A phenylalanine lying between the two active-site cysteines is the landmark of this site on an archaeal thioredoxin, the target of the nanobody below. All structures and changes in binding described here come from a model's predictions, not from laboratory measurements.

Target: MGEIIESKDKEFKSILEKSKDKLVIVDFHHPKCFPCLLQDPVLEEVSKERDVIIAKHNVMENPRVPSVLKITSVPTLIFVKDNKVVRAKRGFTKKEKLEEIIDEIEQGGEE

Starting nanobody: QVQLQESGGGLVQAGGSLRLSCAKSGRTLSVYAMGWFRQAPGKEREFVAAIIFREGIPNYADSVKGRFTILRDKGMNTAYLQMNSLEPEDTAVYYCAALLKRRPKPRREEFWGQGTQVTVSS

A model of the two together, with the target as the first chain:
């Protein structure tokens, strides 16, 4: 259904291009971030239930995109559709809230 | 089989203190990290503090730095959140969360407590 992929600074443009086909959710995280670690099972569940791409971006290994996008805290989710950031959510996002955001984007997805 | 046993909440006057505790039950799975989130009425659940058990390294949300201290007791599989200089804005349900690991397997499993009400009156 959906998938989880790795996002790196060098390949970020190609990650955004995938948003022309389906919603891309970029998860800015790092491995010593307790709320980020709790976010992982939520993202795994959503990827199995929704037709979305989860792109995981480690900010410690790939700091350039976070800097350009002014990502100042982790976890932060950005929602990308048609090569545009349409929503940003800072902090741990429980599954119910994440699905609410996805529904809102899909309902308001005018082109 | 694993449960998180939470205690220490209640009602306190502004400027007061409370100490929350969260203890892992059961002998399976070891604790990698424990922490707290909180959720006030009409607001989203937000991170408060966490501690990595092996190193004892704490992390805090900016809103609580200098007022809250997180500690752990490895032998008791317990974390404590000392909350000083409480403000009405700290009023929320506080949820303990734990990341546990199974030896020798590397995968971590998350567990959540049922929540403890903390109410700070002005």
């Amino acid at each position: 259904m959906g998938e989880i992929i790795e996002s790196k600074d060098k390949e970020f443009k190609s990650i955004l291009e995938k948003s022309k086909d389906k919603l891309v959710i970029v998860d800015f995280h790092h491995p010593k971030c307790f709320p980020c670690l709790l976010q992982d099972p939520v993202l795994e569940e959503v990827s199995k239930e929704r037709d979305v791409i989860i792109a995981k971006h480690n900010v410690m290994e790939n700091p350039r995109v976070p800097s350009v996008l002014k990502i100042t805290s982790v976890p932060t989710l950005i929602f990308v559709k048609d090569n545009k950031v349409v929503r940003a959510k800072r902090g741990f996002t429980k599954k119910e809230k994440l699905e609410e955001i996805i529904d809102e984007i899909e309902q308001g997805g005018e082109e | 089989q694993v449960q998180l046993q939470e205690s220490g909440g209640g009602l306190v006057q502004a400027g007061g203190s409370l100490r929350l505790s969260c203890a892992k039950s059961g002998r399976t799975l070891s604790v990698y990290a424990m922490g707290w989130f909180r959720q006030a009425p009409g607001k989203e659940r937000e991170f408060v503090a966490a501690i990595i058990f092996r190193e004892g390294i704490p992390n805090y949300a900016d809103s609580v730095k200098g007022r809250f201290t997180i500690l752990r007791d490895k032998g008791m599989n317990t974390a404590y959140l000392q909350m000083n200089s409480l403000e009405p804005e700290d009023t929320a349900v506080y949820y303990c969360a734990a990341l546990l690991k199974r030896r020798p397997k590397p995968r971590r499993e998350e567990f959540w407590g049922q929540g403890t009400q903390v109410t700070v009156s002005s």

Residues are numbered sequentially along each chain, not by an antibody scheme. At the start, target Phe34 is surrounded by the binder's Ala33, Phe37, Phe47, Ala50, Ala97 and Leu99. Every change is made in the binder, and each variant is compared with its parent, the best design so far.

What happens with serine in place of Ala97, lysine in place of Ala98 and leucine in place of Glu110, all in CDR3?

Result: Predicted affinity is lower. In the parent, Ala97 rests against target Phe34 and Leu38, Glu110 meets target Leu38 and Pro41, and Ala98 has no lasting contact. The variant cannot be placed reliably, so its contacts are unknown.

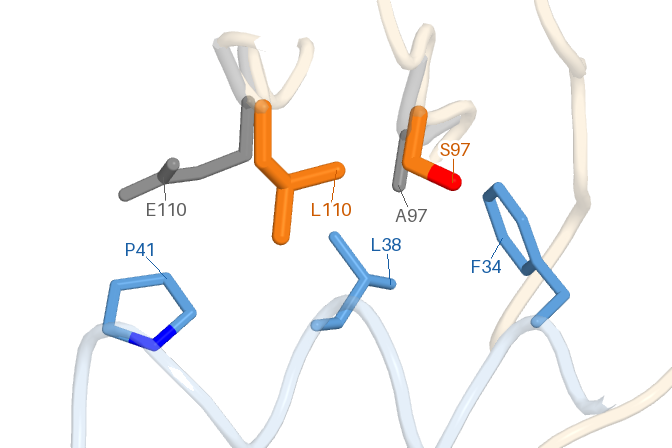
Leucine in place of Glu110 and serine in place of Ala97, overlaid on the parent's pose, with old side chains gray, new ones orange and target Phe34, Leu38 and Pro41 blue. Throughout, dashed lines are the polar contacts of just the one model drawn; the description keeps to bonds found in a majority of the models.

How does the binder fare with valine in place of Gly35, methionine in place of Ala98 and isoleucine in place of Glu110?

Result: It is less likely to bind, by the model, and has no dependable pose. Gly35 in CDR1 just grazes target Phe34, so a side chain there might crowd the ring, though any of the changes could be responsible.

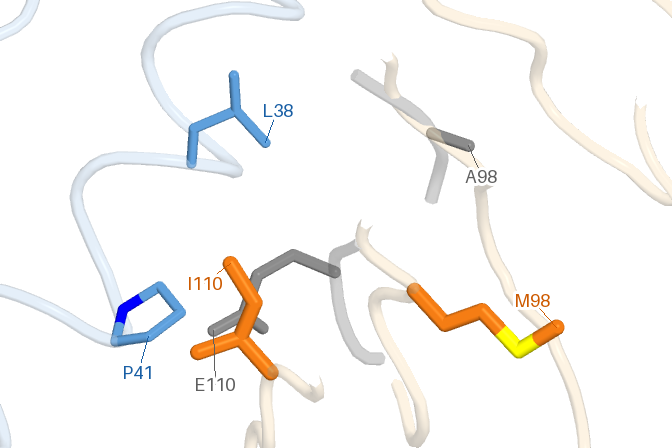
Isoleucine in place of Glu110 and methionine in place of Ala98, with target Leu38 and Pro41.

What about histidine in place of Gly35 and aspartate in place of Glu110?

Result: The modelled interface deteriorates, and the pose becomes uncertain. Aspartate keeps the charge but has less reach toward target Leu38 and Pro41, while histidine adds bulk near target Phe34. Either might be at fault.

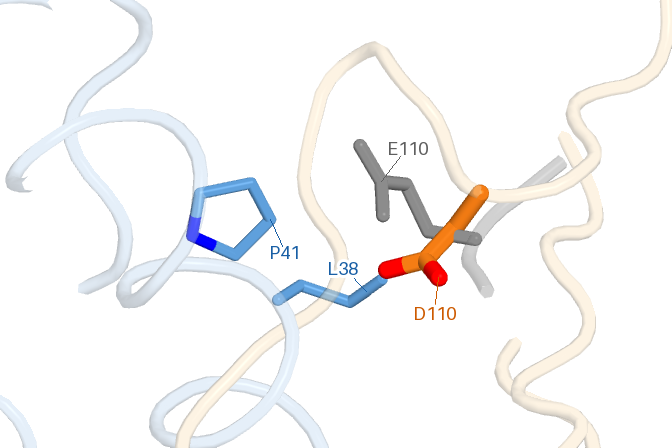
Aspartate in place of Glu110, overlaid on the parent's pose, with target Leu38 and Pro41.

What follows from glutamate in place of Tyr32, leucine in place of Gly35 and glutamine in place of Glu110?

Result: Predicted affinity falls, with no clear placement. The parent's Tyr32, in CDR1, only brushes target Leu37. A charge near that leucine or bulk near target Phe34 could be unwelcome, but neither is separated from the loss of Glu110.

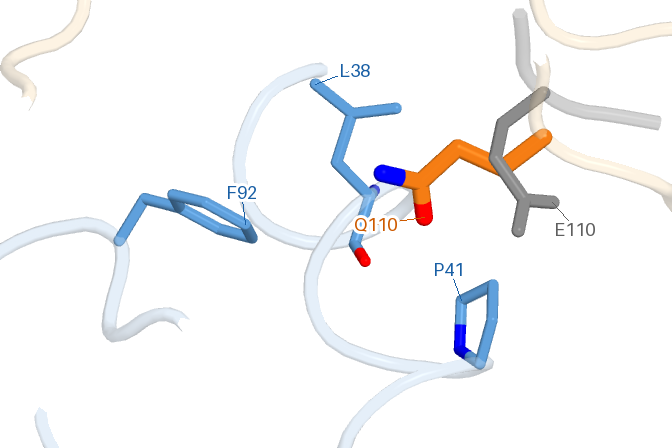
Glutamine in place of Glu110, with target Leu38, Pro41 and Phe92.

What does leucine in place of Arg108, in CDR3, do?

Result: Predicted affinity is about the same, and the change is not kept. Both side chains merely skim target Leu37.

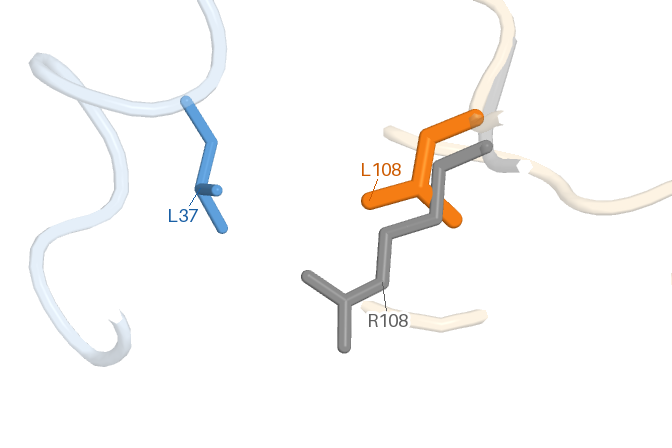
Leucine in place of Arg108, with target Leu37.

How do tryptophan in place of Ala97, methionine in place of Leu99 and phenylalanine in place of Glu110 perform?

Result: The model finds binding less likely and settles on no pose. Leu99 in CDR3 already lies against target Phe34, Leu37 and Leu38, with Ala97 alongside. The replacements are all hydrophobic, which suggests that shape matters here as well as nonpolar character.

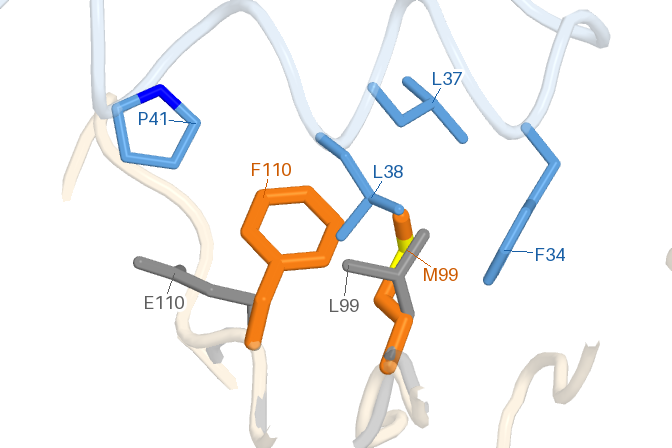
Phenylalanine in place of Glu110 and methionine in place of Leu99, overlaid on the parent's pose, with target Phe34, Leu37, Leu38 and Pro41.

And serine in place of Ala97, methionine in place of Leu99 and tryptophan in place of Glu110?

Result: Predicted affinity is lower. Each original residue touches target Leu38, so packing around it may suffer, but there is no trustworthy pose to inspect.

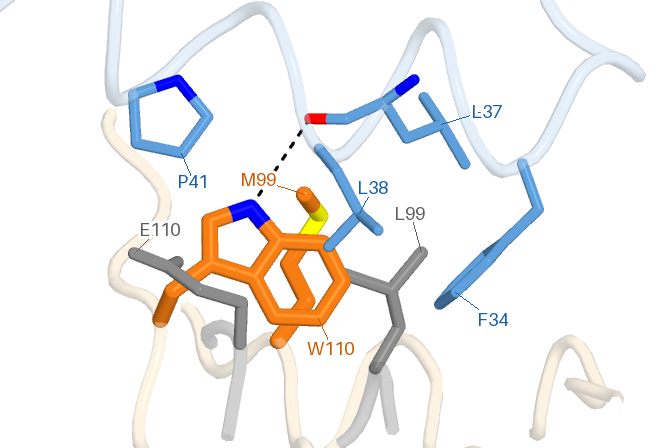
Tryptophan in place of Glu110 and methionine in place of Leu99, with target Phe34, Leu37, Leu38 and Pro41.

What is the effect of lysine in place of Glu110 alone?

Result: The modelled interface deteriorates and loses its definition. Glutamate lies against target Leu38 and Pro41 without forming a salt bridge to the target, so lysine's different shape may matter as much as its opposite charge.

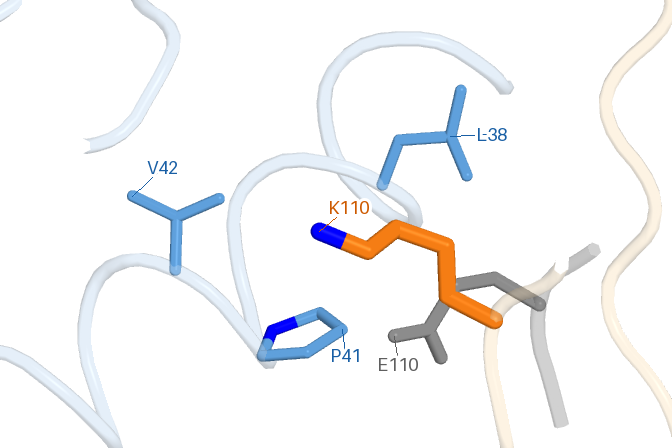
Lysine in place of Glu110, with target Leu38, Pro41 and Val42.

What about lysine in place of Ala50, in CDR2?

Result: This variant is less likely to bind, by the model, and its position is unresolved. Ala50 sits against target Phe34, where a long, charged side chain is probably hard to fit and costly to bury.

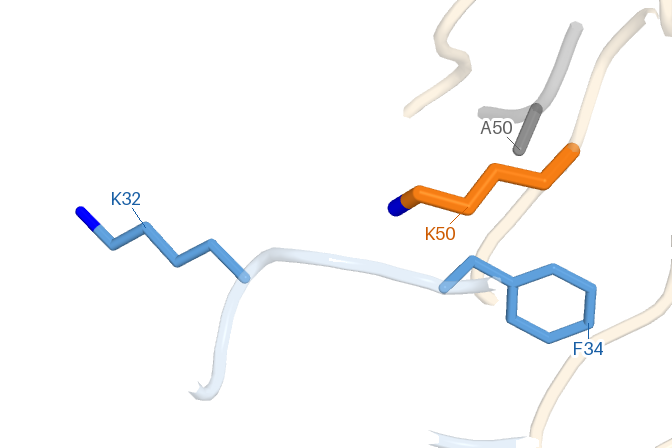
Lysine in place of Ala50, with target Lys32 and Phe34.

How does the binder respond to phenylalanine in place of Ala50 and valine in place of Ala97?

Result: Predicted affinity drops, and no reliable pose emerges. Both alanines touch target Phe34, so larger residues may fill the space its ring needs, although their separate effects are unknown.

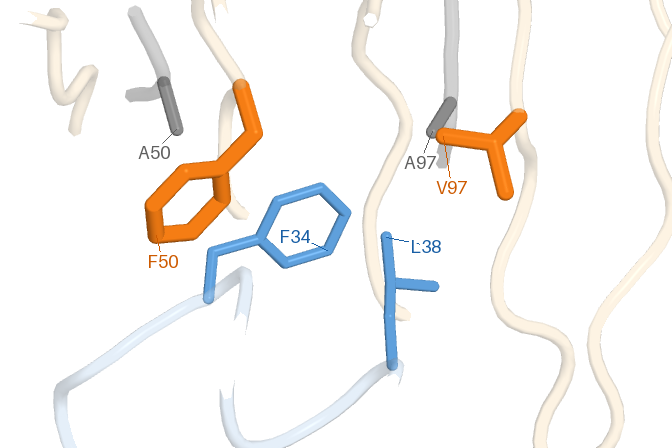
Valine in place of Ala97 and phenylalanine in place of Ala50, with target Phe34 and Leu38.

What comes of isoleucine in place of Met34, in CDR1, and asparagine in place of Arg107, in CDR3?

Result: Predicted affinity is essentially unchanged, so the parent stays. Isoleucine grazes target Phe34 as methionine does, and asparagine gives up a faint contact with target Glu44. Elsewhere, binder Arg45 comes near the similarly charged target Lys94.

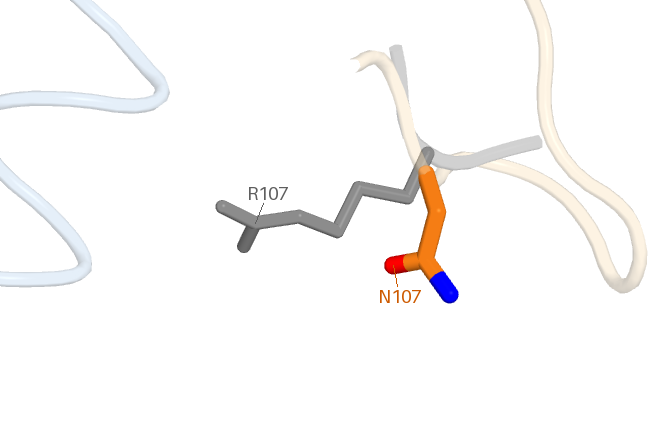
Asparagine in place of Arg107, with the parent overlaid on the new pose and no target residue near enough to draw.

What happens with phenylalanine in place of both Leu29 and Tyr32, in CDR1?

Result: Predicted affinity is higher, and this variant becomes the parent. The contacts do not explain why: binder position 29 has no steady contact before or after, and position 32 still only brushes target Leu37.

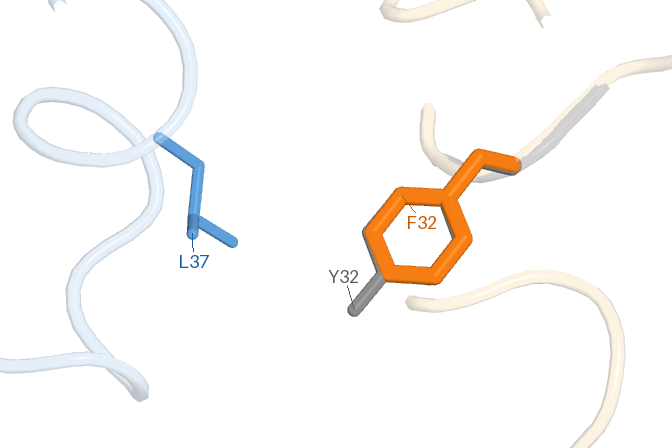
Phenylalanine in place of Tyr32, with target Leu37 and the earlier binder overlaid on the new pose.

How do valine in place of Phe32, tyrosine in place of Ala33 and threonine in place of Arg107 fare?

Result: The modelled interface deteriorates sharply, leaving no credible pose. In the parent, Ala33 in CDR1 touches target Phe34, Phe32 skims target Leu37, and Arg107 lies near the positive target Lys48. Crowding by tyrosine is a plausible cause, but it is not tested alone.

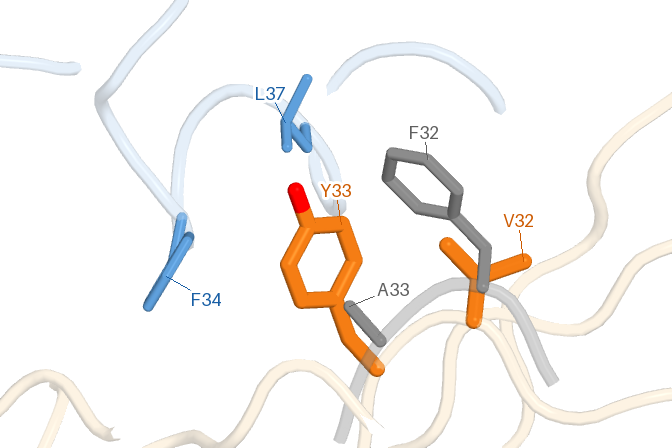
Tyrosine in place of Ala33 and valine in place of Phe32, with target Phe34 and Leu37.

What about threonine in place of Glu109 and phenylalanine in place of Glu110, in CDR3?

Result: Binding is less likely, by the model. Glu109 grazes target Pro41, and Glu110 rests on it, close to the negative target Glu45. Any relief of that repulsion seems to be outweighed, though the pose is too uncertain to show how.

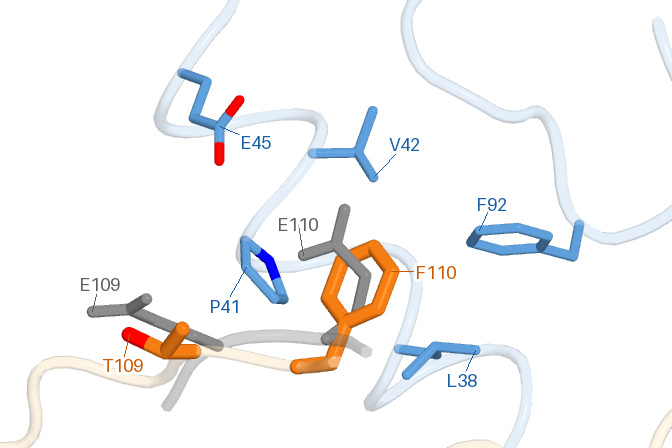
Phenylalanine in place of Glu110 and threonine in place of Glu109, with target Leu38, Pro41, Glu45 and Phe92.

What follows from tryptophan in place of Ile52, lysine in place of Arg107 and proline in place of Glu110?

Result: The modelled interface improves, and all three changes are carried forward. Ile52 in CDR2 has no steady contact, whereas the broad tryptophan ring reaches target Lys32, Phe34 and Leu37. Lys107 lies against target Glu44 and forms a salt bridge with it, replacing arginine's approach to target Lys48. Pro110 covers target Leu38 and Pro41 without bringing a negative charge near target Glu45. Elsewhere, the binder's own Glu44 gains a salt bridge to target Lys97, and binder Ala97 loses touch with target Leu38. No single change can take the credit.

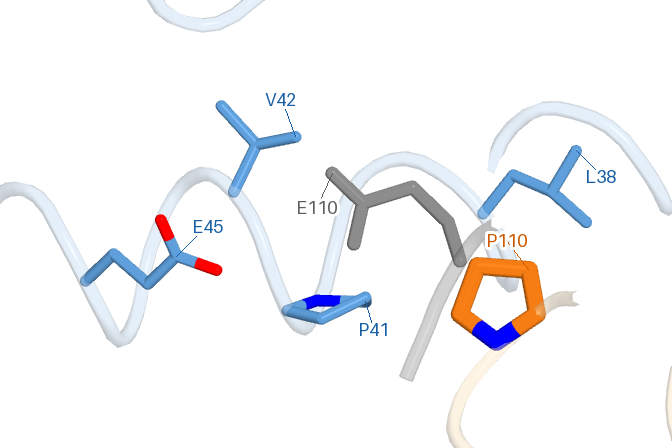
Proline in place of Glu110, with target Leu38, Pro41, Val42 and Glu45.

What does leucine in place of Arg108 do in this parent?

Result: Predicted affinity rises, and the leucine is kept. It lightly touches target Leu37, where arginine has no steady contact, while binder Lys107 loses its packing against target Glu44 but keeps the salt bridge. These shifts hardly explain the gain. The same change is neutral in the starting design, so its value seems to depend on its surroundings.

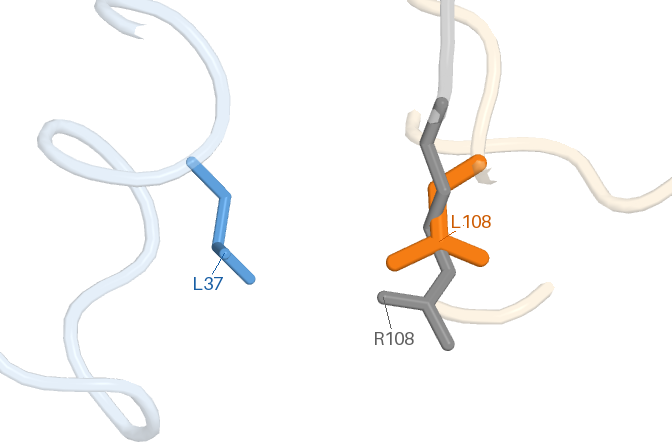
Leucine in place of Arg108, with target Leu37.

What happens with leucine in place of Ala33 and arginine in place of Lys107?

Result: Predicted affinity is far lower. Leu33 still meets target Phe34, but binder Ala97 no longer does, suggesting that the ring sits less deeply. Arg107 loses the salt bridge to target Glu44. Either or both could account for the drop.

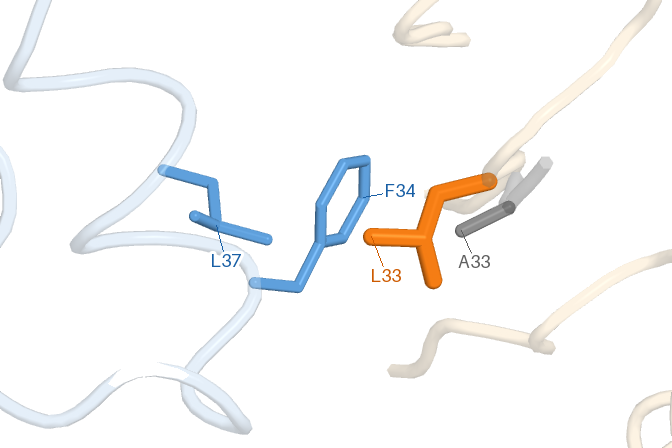
Leucine in place of Ala33, with target Phe34 and Leu37.

The best design overall carries Phe29, Phe32, Trp52, Lys107, Leu108 and Pro110. Its predicted affinity is far higher than that of the start, and the model has moderate confidence in its interface.

Final nanobody: QVQLQESGGGLVQAGGSLRLSCAKSGRTFSVFAMGWFRQAPGKEREFVAAIWFREGIPNYADSVKGRFTILRDKGMNTAYLQMNSLEPEDTAVYYCAALLKRRPKPKLEPFWGQGTQVTVSS

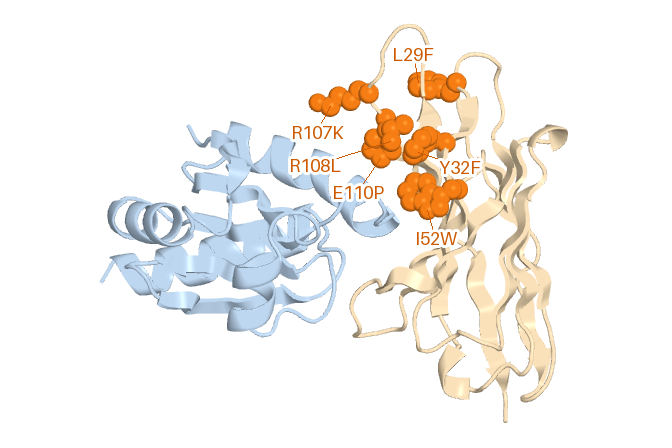
The final complex, with the target pale blue, the binder pale orange and side chains that differ from the start as orange spheres.

The predictions favor a hydrophobic pocket with room for target Phe34, lined by the binder's small Ala33, Ala50 and Ala97 and its larger Phe37, Phe47, Trp52 and Leu99. In the framework, Phe37 and Trp112 cover target Leu38 and Phe92, and binder Glu44 pairs with target Lys89 and Lys97, although no variant tests these positions.

In CDR3, the predictions favor Lys107 opposite target Glu44 and a compact Pro110 against target Pro41, supported only as a set with Trp52, and in that setting Leu108 near target Leu37. Binder Phe29 and Phe32 are favored as a pair, for reasons the contacts leave open. The model argues against larger side chains at binder positions 33, 35, 50 and 97, and against every replacement tried at 110 except proline, though of these only the lysines at 50 and 110 are tested alone.